Scientist: The target is a bacterial isochorismatase family protein: MAKIPEHSALLVIDIQNDTESDAIPVMEGGTCLLNAPKVIQQFRKLQVPVIQIRELHRADHSDFGRELDGVEKVHCLEGTPAEEFHPSTAPIEGEYIITKRRYSAFFATDLDLLLRCLGIKRLYLIGGMTDICVRFTAVDAHQHNYHFHVVSDAVVGTSRQAHDMALLNMEYLQTGANITTEDVLALTR

The starting minibinder is: MSEWRRLWQIVSRAVKAGVNAATFSTLFDEARRRYEARGGSADDFVDNFTEEDLRRLIEEARRALRQ

The two are predicted to dock like this:
Amino acid sequence: MAKIPEHSALLVIDIQNDTESDAIPVMEGGTCLLNAPKVIQQFRKLQVPVIQIRELHRADHSDFGRELDGVEKVHCLEGTPAEEFHPSTAPIEGEYIITKRRYSAFFATDLDLLLRCLGIKRLYLIGGMTDICVRFTAVDAHQHNYHFHVVSDAVVGTSRQAHDMALLNMEYLQTGANITTEDVLALTR
Amino acid sequence: MSEWRRLWQIVSRAVKAGVNAATFSTLFDEARRRYEARGGSADDFVDNFTEEDLRRLIEEARRALRQ
């Protein structure tokens, strides 16, 4: 049974309660919502830090920047249901919450400061979208000298093709970056 | 409603009914395997998941926690 590397943390990226919005395209047939709770429960059991990432925009739309130049519409507004974490993966006491206003969880946030203070060296990524927030976060993690893994069946992309290409891109950056929920469930302390 | 949004609602309803999310997901996967073993397609399992199926899995999850 594989032992979880020391100085590991789980990043739970943008699993929020926005089931009534068509603002962001989402692939069919994904397993993220079934597997994310299992991954989170495993890391809680292993007593590995869980860091919850939430995308949130001001109600007056002041901080979207260039995000609305493409296919995405207004989303994740303060004061709407989209602000809330999905109940299946919601934070518990002792877990950290980082709010971001762009795609990468590192961009204009205190995530890197938190990780350094906790002595973290390796990140496990779940959530969505594989090809956007997850991939951009993985790229930043790599450039900031973190090891990373993406749990390939606990992330969900904007399309199947974009999801698959993003996973290949992350594997390009680090051999063995792609792992599965089964791999996570097999980890021991 | 798309498949992933339907699944989103199924899991949310189970958790709001007081069921552990990881436990429910495990039982949901077991139900899918049984459906496939009877000749069902993985592609339509979520689409054919009924209110009665949901109530049954919630009760099964509650029973598992009590043991």

Colleague: Every structure and binding effect here is computed, not measured.

Scientist: The first step is A21K. In the binder's second helix, Ala21 rests against target Pro37 and Ser88. What happens?

Colleague: The binder is predicted to bind much more weakly than the starting design, which remains our reference, the best so far. No reliable binding arrangement emerges, probably because lysine is too long for the space alanine fills.

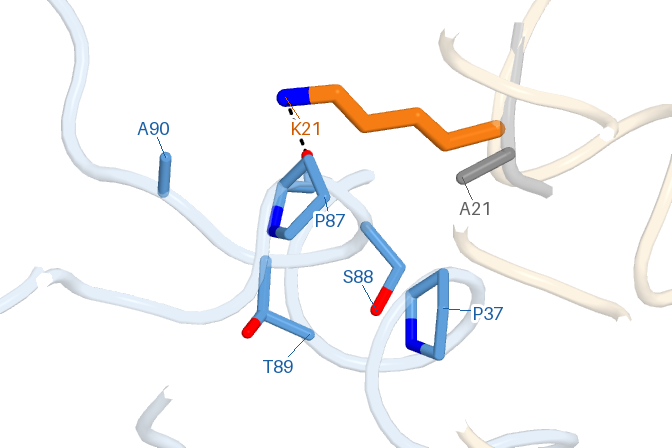
A21K near target Pro37, Pro87 and Ser88, with the old side chain gray, the new one orange and target residues blue. Throughout, dashed lines are the polar contacts of just the one model drawn; a bond that most other predictions lack is treated as absent in the text.

Scientist: What about E3A/K16N, in the first helix? Binder Glu3 hydrogen-bonds to the target's Gly29 backbone, near the similarly charged Glu28. Binder Lys16 grazes target Pro87.

Colleague: Predicted binding is about the same, so neither swap is kept. Ala3 brushes target Glu28, and Asn16 still grazes Pro87. Any relief from repulsion may be offset by the lost bond and by binder Asp43 approaching Glu28.

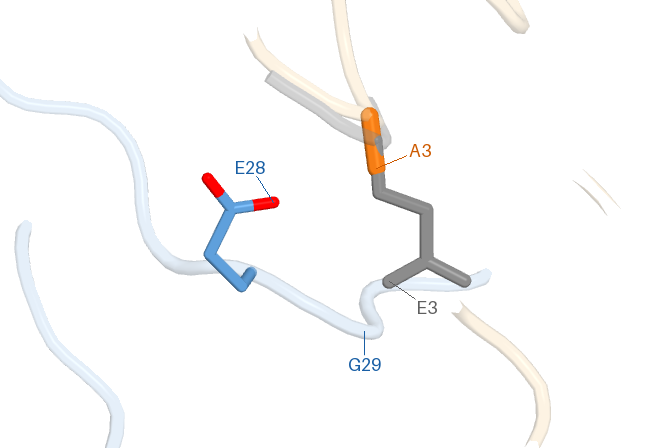
E3A beside target Glu28 and Gly29.

Scientist: And A22L/S25Y? Binder Ala22 touches target Lys38 and Gln41. Binder Ser25 lies against target Leu34 and Lys38, hydrogen-bonding to the Leu34 backbone.

Colleague: The modelled interface deteriorates, and the reference stands. The binder docks differently: Leu22 meets target Met165, while Tyr25 contacts target Gln161, Asp164, Met165 and Leu168, with a hydrogen bond to Asp164. The larger pair probably cannot fit the original site.

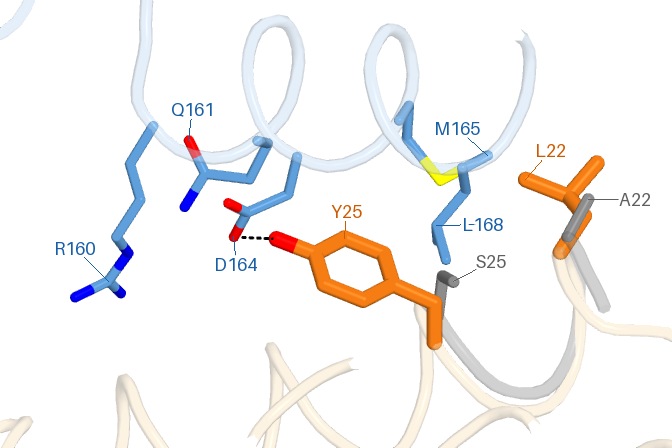
A22L/S25Y near target Gln161, Asp164, Met165 and Leu168, with the old binder superimposed on the new pose.

Scientist: Next is E36M. Binder Glu36, in the second helix, has no lasting contact with the target.

Colleague: The modelled interaction is essentially unchanged, and Glu36 stays. Methionine doesn't engage the target either, which likely explains the indifference.

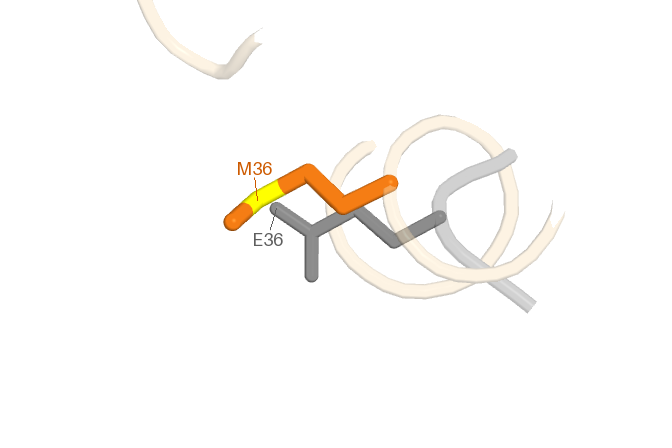
E36M, with no target residue near enough to show.

Scientist: How does E3M fare? It replaces the binder glutamate that bonds to target Gly29 beside Glu28.

Colleague: Predicted binding holds about level, so the reference remains. Met3 makes a backbone hydrogen bond with target Glu28, while binder Trp8 loses a hydrogen bond to target His86. Gains and losses may cancel.

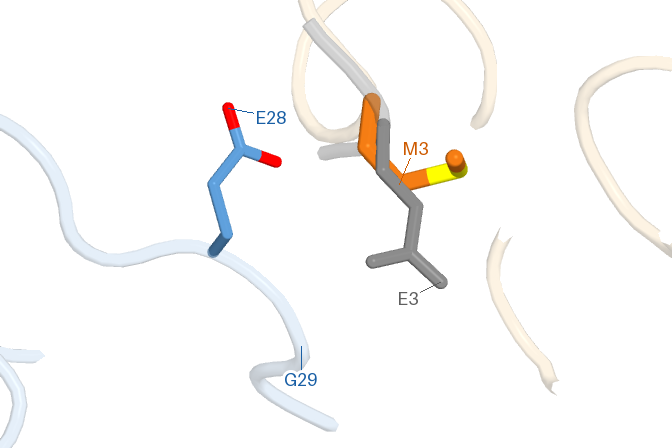
E3M next to target Glu28 and Gly29.

Scientist: Then Q9R, in the first helix, where binder Gln9 only skims target Glu20?

Colleague: The modelled interface is about as good as before, and the swap is set aside. Binder Arg9 and Arg5 both form salt bridges with target Asp18. Perhaps these barely repay the cost of drawing charged groups out of water.

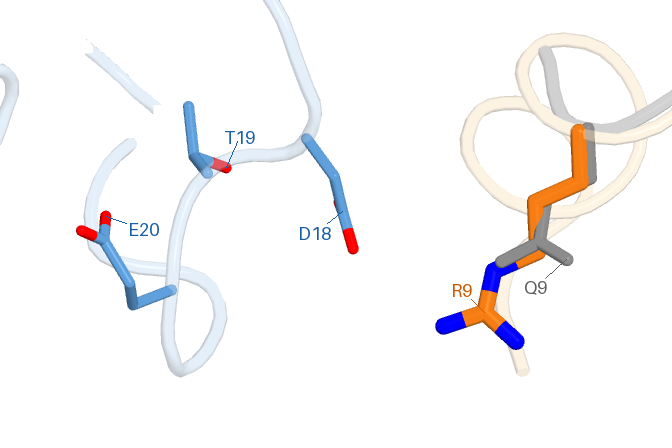
Q9R near target Asp18, Thr19 and Glu20.

Scientist: What does A21Q do to the binder alanine that sits against target Pro37 and Ser88?

Colleague: It is predicted to destabilize the complex greatly, so Ala21 stays. The binder can no longer be placed with confidence. Neutral glutamine fares like charged lysine, suggesting that size is the problem.

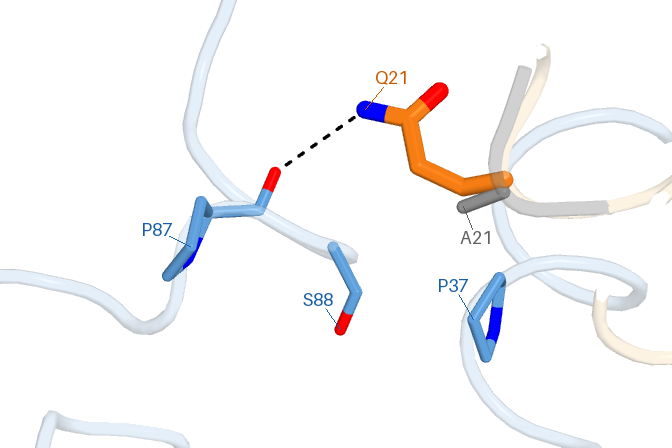
A21Q beside target Pro37, Pro87 and Ser88.

Scientist: Now S25M, replacing the binder serine that touches target Lys38 and bonds to the Leu34 backbone.

Colleague: The modelled interaction gets far weaker, and the swap is dropped. There is no trustworthy pose to inspect. Methionine lacks serine's hydroxyl and probably crowds a spot where the helix runs close to the target.

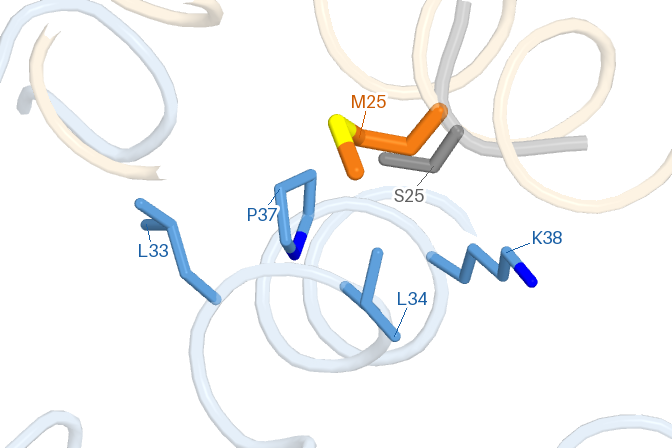
S25M among target Leu33, Leu34, Pro37 and Lys38.

Scientist: And N20T? Binder Asn20, in the loop between the first two helices, hydrogen-bonds to target Gln41.

Colleague: This version is predicted to bind more weakly, so Asn20 remains. Thr20 makes no persistent target contact. Although polar, threonine is shorter and probably cannot reach Gln41.

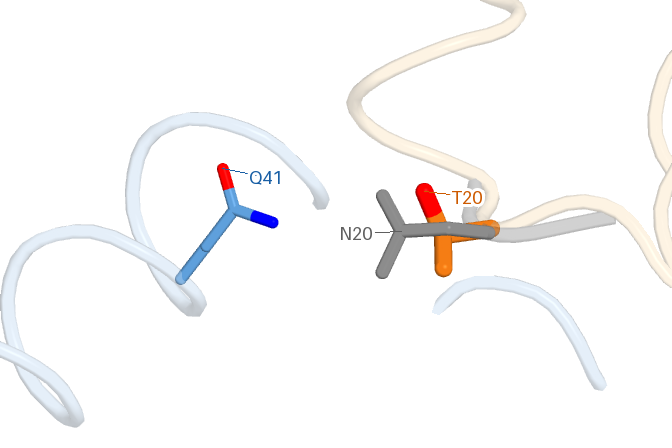
N20T with target Gln41.

Scientist: The next step is R5H. Binder Arg5, in the first helix, forms a salt bridge with target Asp22 and a hydrogen bond to the Ser21 backbone.

Colleague: The modelled interface improves, making this the new reference. His5 lies against target Asp18 and hydrogen-bonds to it. A compact polar ring may suit this target loop better than long, flexible arginine, even without the salt bridge.

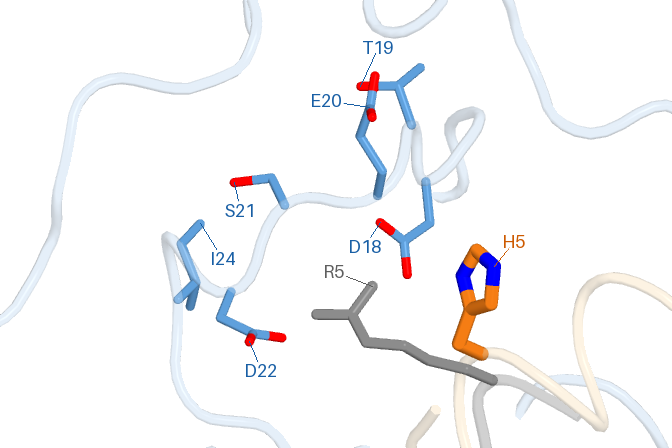
R5H near target Asp18, Ser21 and Asp22.

Scientist: From there, what about H5F/S25R? Binder His5 bonds to target Asp18, and binder Ser25 to the target's Leu34 backbone.

Colleague: Together they are predicted to destabilize the complex severely, and both are discarded. No convincing docking appears. Crowding by Arg25 would fit the other large replacements there, but the effect of Phe5 cannot be separated out.

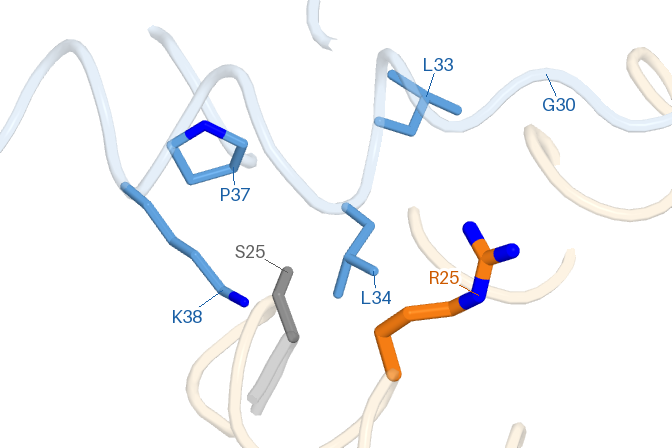
S25R beside target Leu33, Leu34, Pro37 and Lys38.

Scientist: What of L7K? Binder Leu7, in the first helix, nestles against target Leu33 and Leu34.

Colleague: The modelled interaction gets weaker, so Leu7 stays. Lys7 hydrogen-bonds to the target's Gly30 backbone, but the leucine packing disappears, as does binder His5's bond to target Asp18. A charged side chain seems a poor match for this hydrophobic patch.

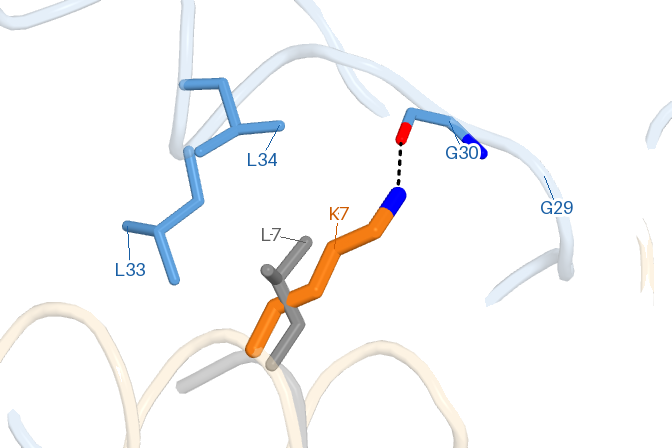
L7K near target Gly30, Leu33 and Leu34.

Scientist: And W8M/S12A, in the same helix? Binder Trp8 contacts target Gln16, Asn17, Asp18, Leu33 and His86, with a backbone hydrogen bond to His86. Binder Ser12 just brushes target His86 and Pro87.

Colleague: This design is predicted to bind more tightly and becomes the reference, retaining R5H. Met8 keeps those tryptophan contacts except Gln16, and Ala12 settles against His86 and Pro87. Flexible methionine and nonpolar, helix-favoring alanine may allow a closer fit, though neither can be credited alone.

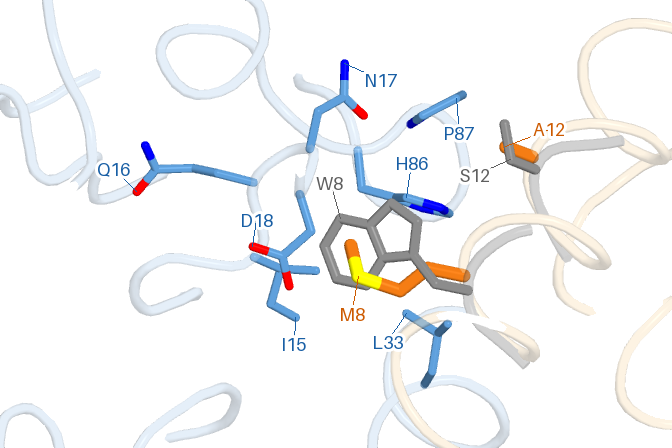
W8M/S12A with target Asn17, Asp18, Leu33, His86 and Pro87.

Scientist: How about D29E? Binder Asp29, in the second helix, makes a salt bridge with target Lys38.

Colleague: The swap is predicted to stabilize the complex, and it joins the reference. Glu29 keeps the bridge and also leans on target Leu34, although binder Ala22 loses contact with target Gln41. The extra methylene probably adds packing while preserving the charge pair.

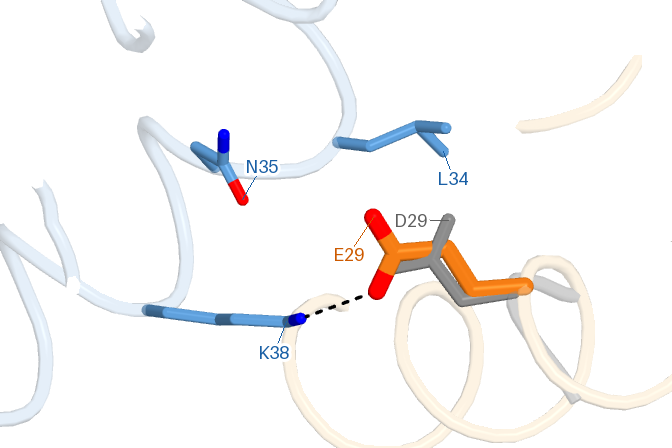
D29E beside target Leu34, Asn35 and Lys38.

Scientist: What does E3M do on this reference? Binder Glu3 still hydrogen-bonds to the target's Gly29 backbone.

Colleague: Here the modelled interface deteriorates, so Glu3 is retained. Met3 again makes a backbone hydrogen bond with target Glu28. The contacts don't explain why the same swap is neutral in the starting design; its effect apparently depends on the intervening swaps.

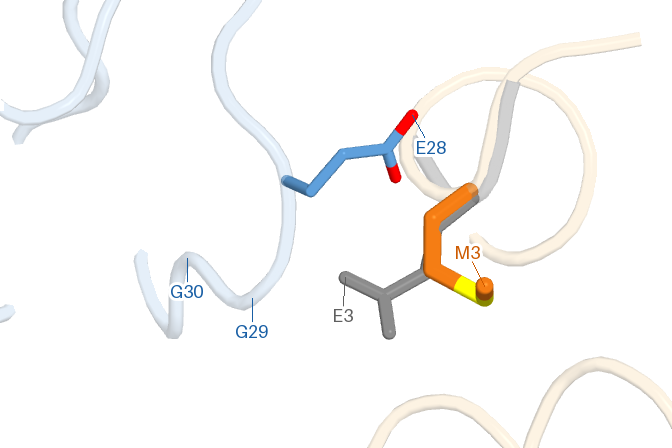
E3M near target Glu28, Gly29 and Gly30.

Scientist: Which design is best overall?

Colleague: The one carrying R5H/W8M/S12A/D29E, which has a confidently modelled interface and is predicted to bind much more tightly than the start: MSEWHRLMQIVARAVKAGVNAATFSTLFEEARRRYEARGGSADDFVDNFTEEDLRRLIEEARRALRQ

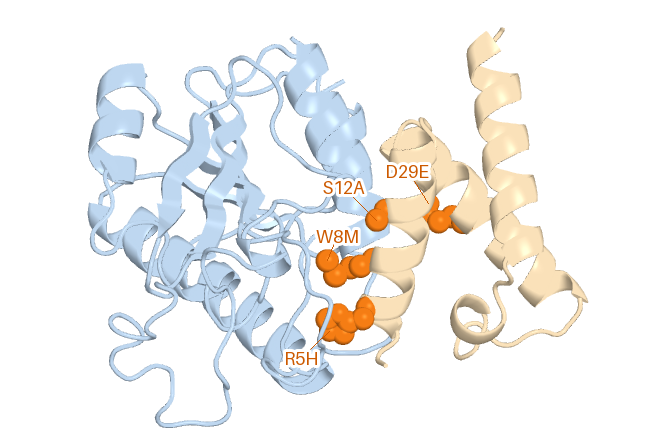
The final complex, with the target pale blue, the binder pale orange and side chains that differ from the start as orange spheres.

Scientist: So what does this target want from a binder?

Colleague: The predictions favor nonpolar coverage of target Leu33 and Leu34 and the loop from His86 to Ser88. Binder Trp4, Leu7, Met8, Val11, Ala12, Val15 and Phe28 supply it, though several are never varied. Along the target helix bearing Leu34 and Pro37, they favor small binder residues: alanine at 21, serine at 25 for its bond to the backbone, and possibly alanine at 22.

Around that core, they favor polar side chains of suitable reach, pairing binder Glu3 with target Gly29, His5 with target Asp18, Asn20 with target Gln41, and Glu29 with target Lys38. They disfavor bulk at binder positions 21 and 25, lysine at 7 and the shorter threonine at 20, and they give no clear reward for an added salt bridge at 9.